Engineer: The target is a bacterial ABM domain-containing protein: MEKVIVRYKLKPGKAAENEQLIKAVYQQLHREGMEGLSYATYKLDDGLTFMHIANYSGEGKAPLPDIEAFKAFQAGMQDRCDELPVVYHVTEIGSYNLRYDYSGSSVESDNN

The starting minibinder is: SMRAFAERLIARYERGKDAFLNDPLVTDDDKAIVLEYGAKTLAYVREGSKDVTEQEMNLLEYKMVQYE

Structure prediction before any mutation:
Amino acid sequence: MEKVIVRYKLKPGKAAENEQLIKAVYQQLHREGMEGLSYATYKLDDGLTFMHIANYSGEGKAPLPDIEAFKAFQAGMQDRCDELPVVYHVTEIGSYNLRYDYSGSSVESDNN
Amino acid sequence: SMRAFAERLIARYERGKDAFLNDPLVTDDDKAIVLEYGAKTLAYVREGSKDVTEQEMNLLEYKMVQYE
């Protein structure tokens, strides 16, 4: 699967709820693992715009929709947003030191 | 262009449609949205119908992205 970037903007006052739901997704991913998934989430400096970067290298459907925390995050997504999600299908031109454990790179993953 | 976007979206939709519709975790509301917006996008591409909006195509793409 090609790498995607998903951008959305929340209604004022929804950032804390959205971040709590996202943290639960990452807690479950770290606990259970998900081979082939690269996934990162960034909040822009307006405090309301989010970008999720995702790539899945396995076969078939990405397994992210199957995890309970991701279902919980997805369930209220449309209602939390002032600007609904837009998907960008992207090509990685390069990367450098994306891992934060010292100087490695982050693994990015497919997401909504 | 909007037409170039719609053509790419339909290719992805056709690839993932069966997996999406057969996933028991996808709600009936989401299935209905995807089927409606997929049909409108296809009519735009094939027949020039102007019933679909860019916002509807964006939402279709978002709901389908995990099934591409």

Analyst: Every structure and outcome here comes from computer prediction, with nothing measured at the bench.

Engineer: Does N58S/E61I/Y67R/E68K weaken binding?

Analyst: Yes, it is predicted to. In the starting design, our template, Asn58 in helix 3 grazes the target, nearby Glu61 and tail residue Glu68 hydrogen-bond to target His89, and Tyr67 rests against target Lys61. The variant cannot be placed reliably. Added positive charge near that lysine may hurt, but no change is isolated.

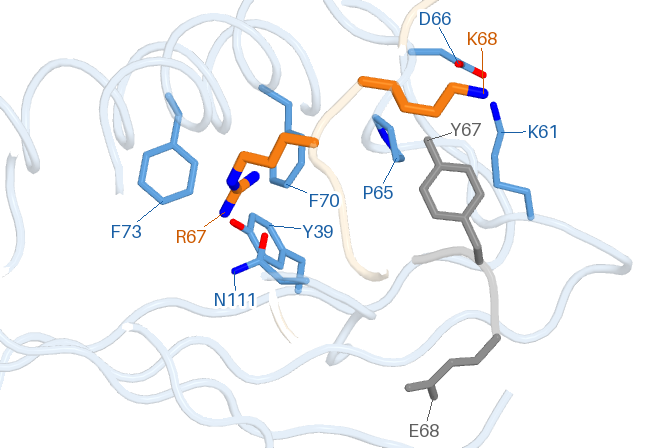
E68K and Y67R overlaid on the earlier pose near target Lys61 and Asp66, with old side chains gray, new ones orange and target residues blue. Only one of the repeated predictions is pictured each time, with dashes for its possible hydrogen bonds; the text counts only contacts that most of the models share.

Engineer: Is E61F/Y62D/V65T/Y67W worth synthesizing for tighter binding?

Analyst: No, it is expected to bind worse, and its pose is uncertain. The template's Tyr62, in helix 3, lies against target Val6, Met77, Pro85 and Val87, while Val65 in the tail meets target Val4 and Val87. Aspartate and threonine plausibly suit that greasy surface poorly, though the accompanying changes could also matter.

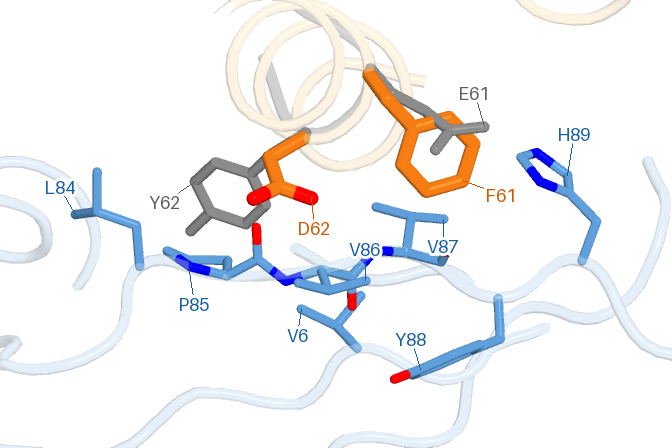
Y62D and E61F overlaid on the earlier pose near target Val6, Val87 and His89.

Engineer: Is it correct to say D23F/Y67E outperforms the template?

Analyst: No, it underperforms in the prediction. The binder's loop residue Asp23 forms a salt bridge with target Lys61, which Tyr67 also touches. Phenylalanine cannot keep that bridge and glutamate lacks the ring, but without a dependable pose the cause stays open.

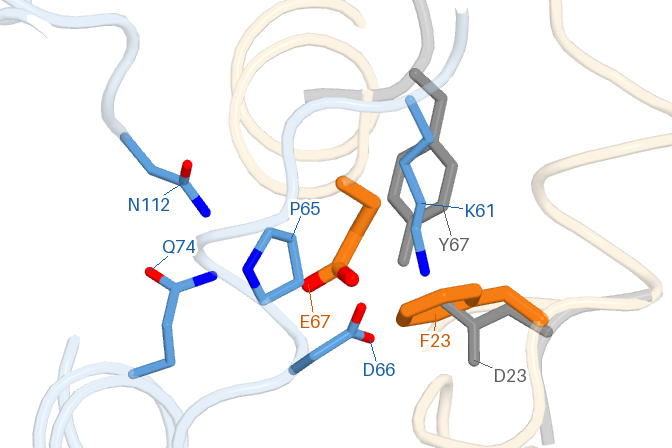
Y67E and D23F overlaid on the earlier pose near target Lys61 and Asp66.

Engineer: Does R12N/E68S improve binding, or is it a liability?

Analyst: Neither; it is predicted to be neutral. Binder Arg12, in helix 1, and Glu68 both give up hydrogen bonds to target His89. Asn12 finds no lasting partner and Ser68 only brushes target Lys61. Those bonds look dispensable here, so the template stays.

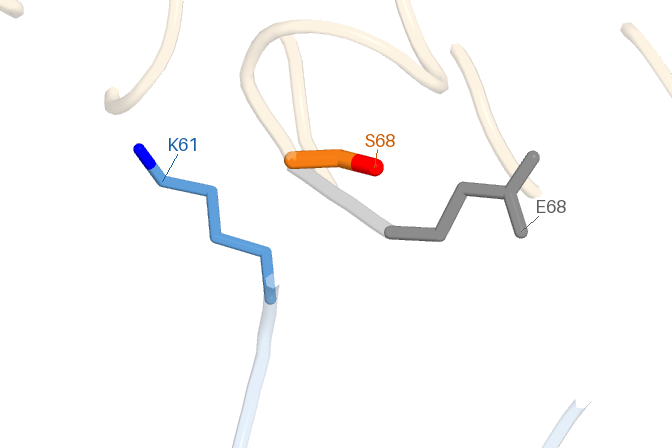
E68S near target Lys61, with the old binder overlaid on the new pose.

Engineer: Assess whether Q55E/Q66F damages binding.

Analyst: It doesn't; predicted binding improves, and this becomes the template. In the binder's tail, Gln66 touched target Pro65 and made a backbone hydrogen bond to Ala62. Phe66 nestles among target Val4, Ala62, Leu64, Pro65 and Phe70, a hydrophobic patch suited to a ring. Helix 3's Glu55 also reaches target Leu84, which Gln55 did not, so either change may contribute.

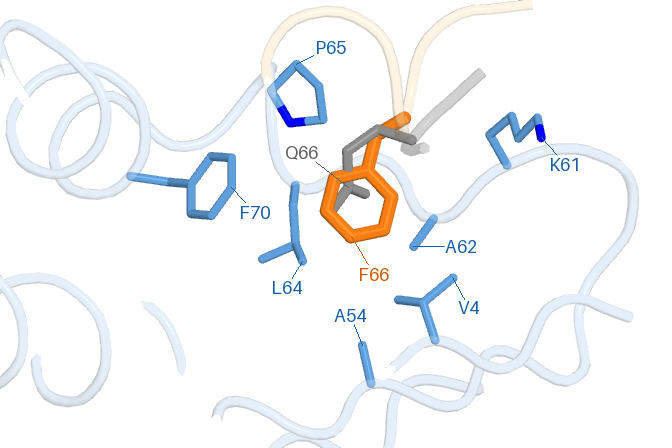
Q66F among target Val4, Ala62, Leu64, Pro65 and Phe70.

Engineer: Does R12K/Y67S weaken binding?

Analyst: Yes, according to the prediction. Binder Lys12 loses arginine's hydrogen bond to target His89. Tyr67 now leans on target Pro65 and hydrogen-bonds to Lys71, whereas Ser67 merely skims the target's Lys61. Since losing Arg12 was tolerated earlier, the missing tyrosine is the likelier cause.

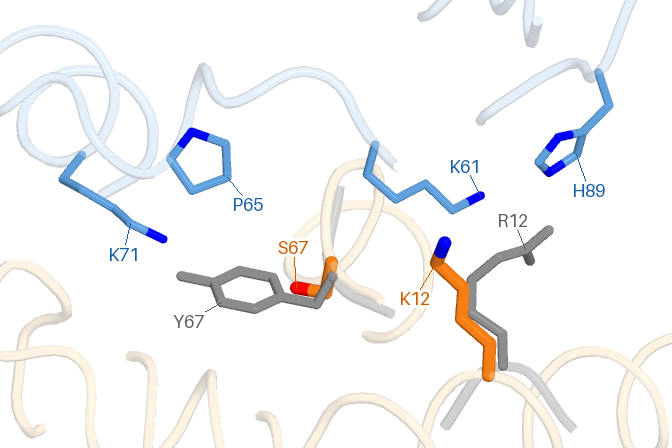
R12K and Y67S with target Lys61, Pro65, Lys71 and His89.

Engineer: Would D23W/E61F be worth making for a tighter binder?

Analyst: No, it probably binds far worse, with no trustworthy pose. Binder Asp23 only grazes target Pro65 in this template, but Glu61 touches target Val87 and hydrogen-bonds to His89. Phenylalanine cannot supply that bond, and either bulky replacement might crowd the interface.

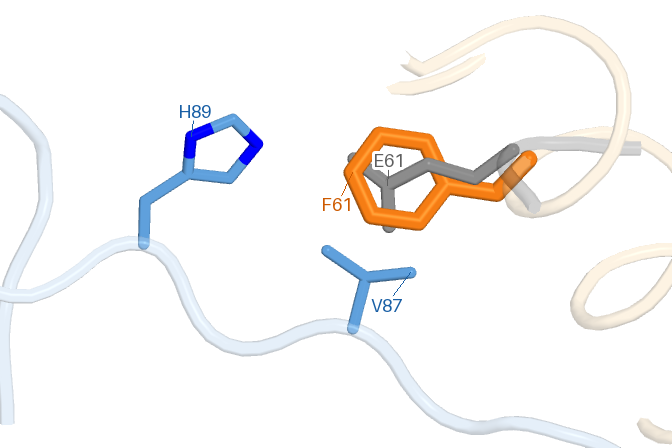
E61F beside target Val87 and His89.

Engineer: Is it fair to say V52I/E61D outperforms the template?

Analyst: Yes, it is predicted to, and both changes carry forward. Binder Asp61 keeps the hydrogen bond to target His89 and now nestles against that residue as well as Val87. Asp23 also regains its bridge to target Lys61. The shorter acid may fit more snugly, although loop position 52, off the interface before and after, could act indirectly.

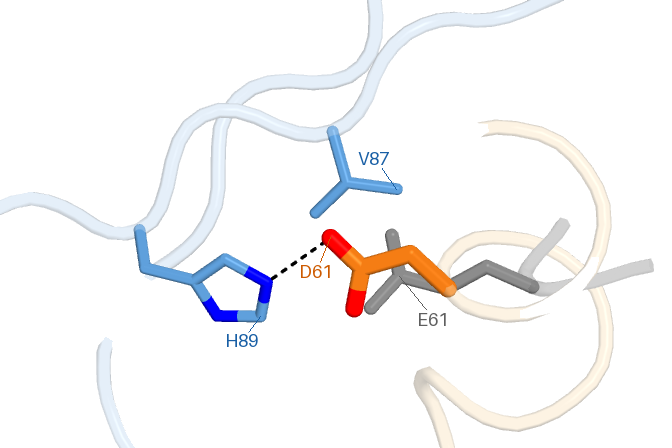
E61D beside target Val87 and His89.

Engineer: Is D61N/F66L an improvement or a liability?

Analyst: A large liability, as modelled. Binder Asn61 loses the hydrogen bond to target His89 and hardly reaches it or Val87. Leu66 stays in the hydrophobic patch but loses target Ala54 and Ala62, including the backbone bond that Phe66 makes to Ala62 in this template. Both sites loosen, so the blame cannot be divided.

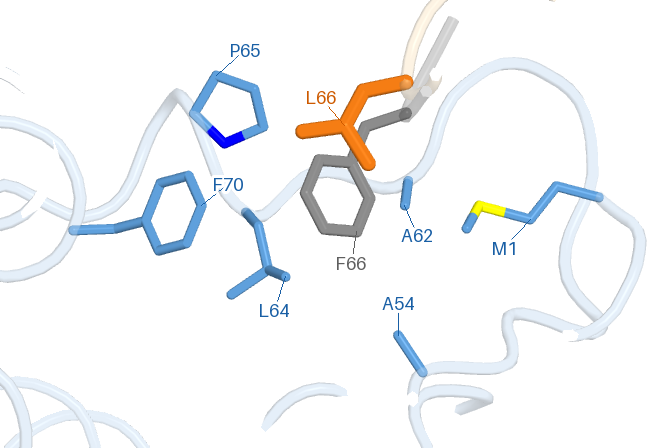
F66L among target Ala54, Ala62, Leu64, Pro65 and Phe70.

Engineer: Assess whether E55T/D61H harms binding.

Analyst: It does; predicted binding suffers. Binder Thr55 still touches target Leu84. His61 keeps a hydrogen bond to target His89 but sits less closely against it, and binder Tyr62 and Phe66 lose hydrogen bonds. Perhaps position 61 needs an acid's charge or shape, but this step also removes Glu55.

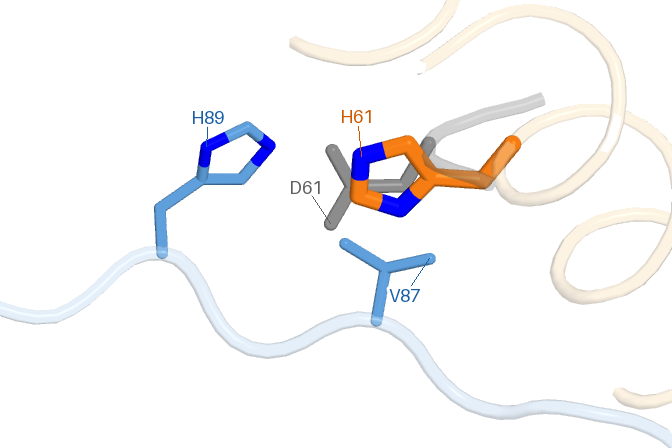
D61H beside target Val87 and His89.

Engineer: Does D23S/N58Q/Y62G/F66Y weaken binding?

Analyst: Yes, sharply in the prediction, and no reliable pose emerges. Binder Asp23's salt bridge is forfeited, and Asn58, against target Val86, is lengthened. Gly62 removes a well-seated ring and may destabilize helix 3, while Tyr66 brings a hydroxyl to a hydrophobic patch. Any of these could contribute.

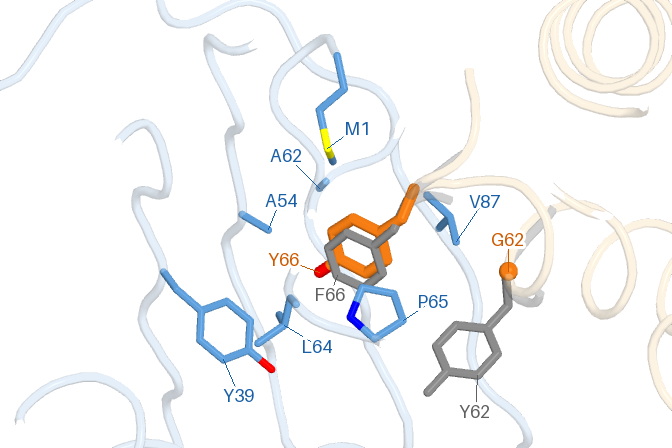
F66Y and Y62G overlaid on the earlier pose near target Ala54, Leu64 and Val87.

Engineer: Should I synthesize L59N/V65A if I want tighter binding?

Analyst: No, it probably binds worse. Binder Leu59, in helix 3, rests against target Gln78, which Asn59 scarcely reaches. Ala65 gives up valine's contacts with target Val4 and Val87 and just brushes Met1. Both changes strip away nonpolar contact, which may explain the drop.

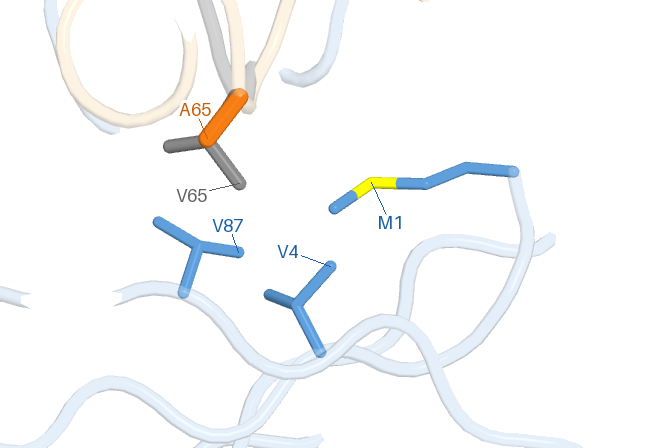
V65A with target Met1, Val4 and Val87.

Engineer: Is it correct that R12K/L59F outperforms the template?

Analyst: No, it is predicted to underperform badly. Binder Lys12 still hydrogen-bonds to target His89, though with less contact, and Phe59 extends beyond target Gln78 to Leu84 and Pro85. Yet binder Val65 leaves target Val87, and Asp23's bridge and Phe66's backbone bond disappear. The larger ring might nudge the binder out of position.

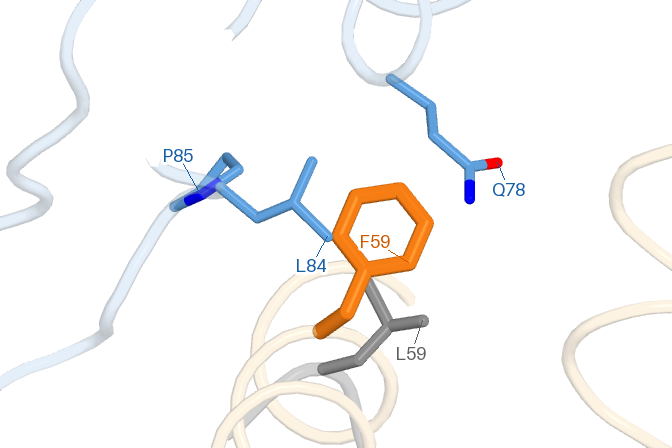
L59F with target Gln78, Leu84 and Pro85.

Engineer: Does R12F/D23P/F66V/Y67W help binding or hurt it?

Analyst: It is predicted to hurt greatly, leaving the binder's placement uncertain. Phe12 and Pro23 cannot reproduce the old polar links to target His89 and Lys61. Val66 is probably too small for its patch, and Trp67 adds bulk where tyrosine met target Lys61. Their separate effects are unknown.

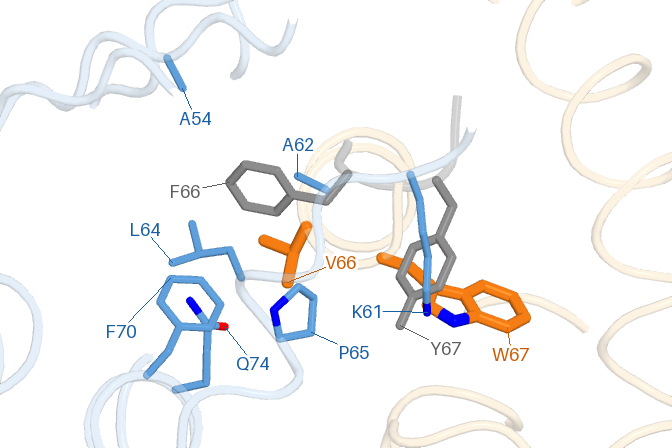
F66V and Y67W with target Lys61, Leu64, Pro65 and Phe70.

Engineer: Assess whether L25D/F66R damages binding.

Analyst: It does, in the model. Binder loop residue Leu25 touched target Asp66; Asp25 gains a salt bridge to target Lys71 but puts like charge near that aspartate. Arg66 keeps only Pro65 from the target's hydrophobic patch and approaches the positive Lys61. Repulsion and lost packing plausibly outweigh the new bridge.

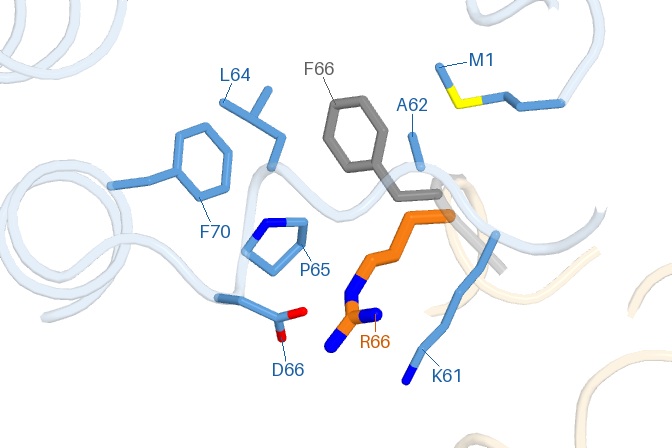
F66R with target Lys61, Leu64, Pro65 and Phe70.

Engineer: Does K50R/L59F/D61E/F66L weaken binding?

Analyst: Yes, the predicted loss is large. Binder loop position 50 stays off the target, Glu61 keeps aspartate's contacts, and Phe59 adds target Leu84. Leu66 again loses target Ala54 and Ala62, making it a suspect, though Phe59 also appeared in an earlier steep decline.

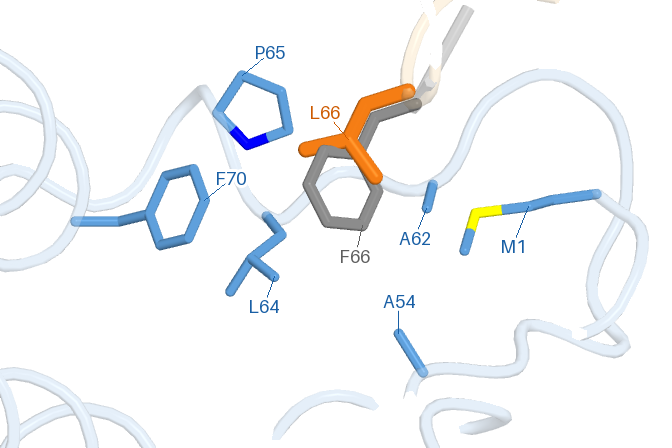
F66L with target Met1, Ala54, Ala62, Leu64 and Phe70.

Engineer: Is Y62F/F66I worth synthesizing for tighter binding?

Analyst: No, expect weaker binding. Binder Phe62 keeps tyrosine's hydrophobic partners, adds target Met77 and bonds to Gln74 through backbone. Ile66 holds target Leu64, Pro65 and Phe70 but loses Met1, Ala54 and Ala62. That reduced coverage seems the likelier cause, although the missing hydroxyl could matter too.

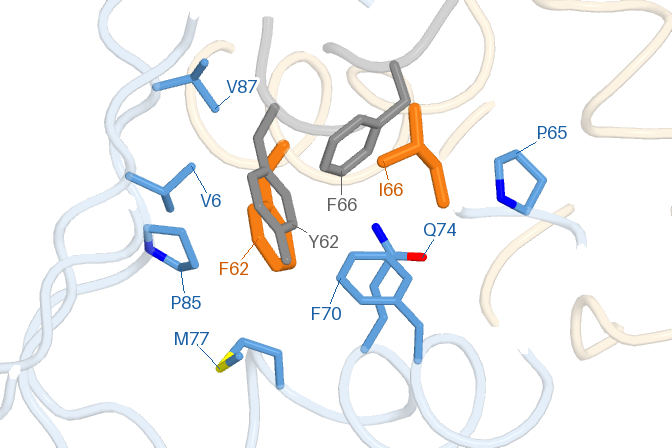
F66I and Y62F with target Val6, Pro65, Phe70, Gln74 and Val87.

Engineer: Is it correct to say V26T/T27Y/D29E/E68D outperforms the template?

Analyst: Yes, by a wide predicted margin, and it becomes the template. Binder positions 26, 27 and 29 previously had no lasting hold on the target. Now loop residue Thr26 hydrogen-bonds to target Lys71, and Tyr27 lies across Lys71, Ala72 and Ala75. Glu29, in helix 2, hydrogen-bonds to target Gln78 despite the like charge of nearby Asp79. Asp68 trades a faint touch of target His89 for a salt bridge with Lys61, which binder Asp23 releases. Wider coverage of the target's helix plausibly helps, but no single change earns the credit.

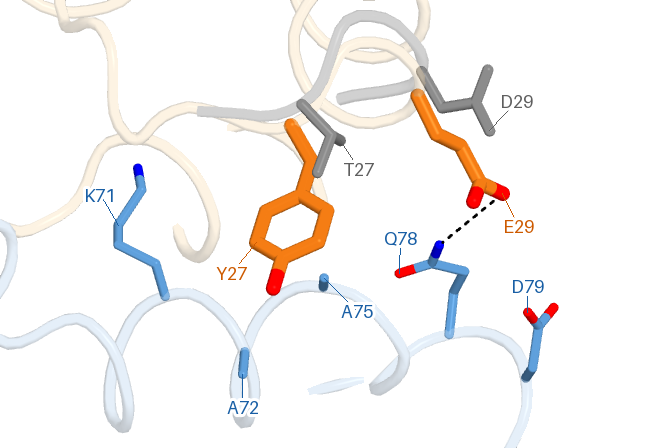
T27Y and D29E with target Lys71, Ala72, Ala75, Gln78 and Asp79, with the old binder overlaid on the new pose.

Engineer: Which design is best overall?

Analyst: That last variant, which has a confidently modelled interface and is predicted to bind far better than the start. It carries V26T/T27Y/D29E/V52I/Q55E/E61D/Q66F/E68D.

Its sequence is: SMRAFAERLIARYERGKDAFLNDPLTYDEDKAIVLEYGAKTLAYVREGSKDITEEEMNLLDYKMVFYD

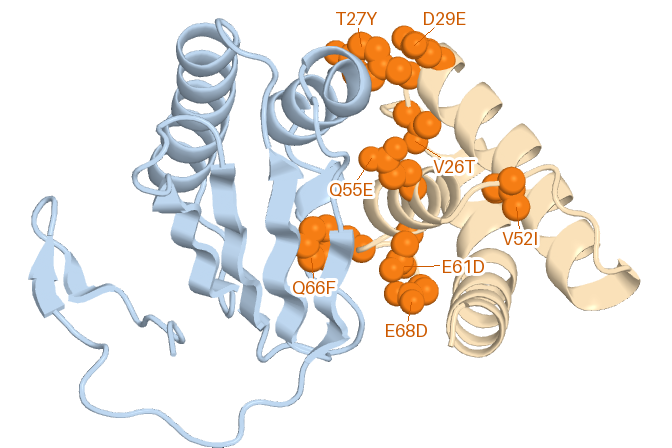
The final complex, with the target pale blue, the binder pale orange and side chains that differ from the start as orange spheres.

Engineer: What does this target want from a binder?

Analyst: The predictions favor a hydrophobic center: binder Phe66 against target Ala62, Leu64, Pro65 and Phe70, an aromatic ring at 62 over target Val6, Met77 and Pro85, and Val65 against target Val4 and Val87, with Leu59 and Tyr67 alongside. Around it, they favor a short acid at binder position 61 facing target His89, an acid near target Lys61, and hydrogen-bonding groups plus a ring at binder positions 26, 27 and 29 along the target's Lys71-to-Gln78 stretch.

They disfavor replacing binder Phe66, shrinking 62, 65 or 67, enlarging 59, removing the acid at 61, or adding positive charge near target Lys61. Because changes always came in groups, these preferences remain inferences.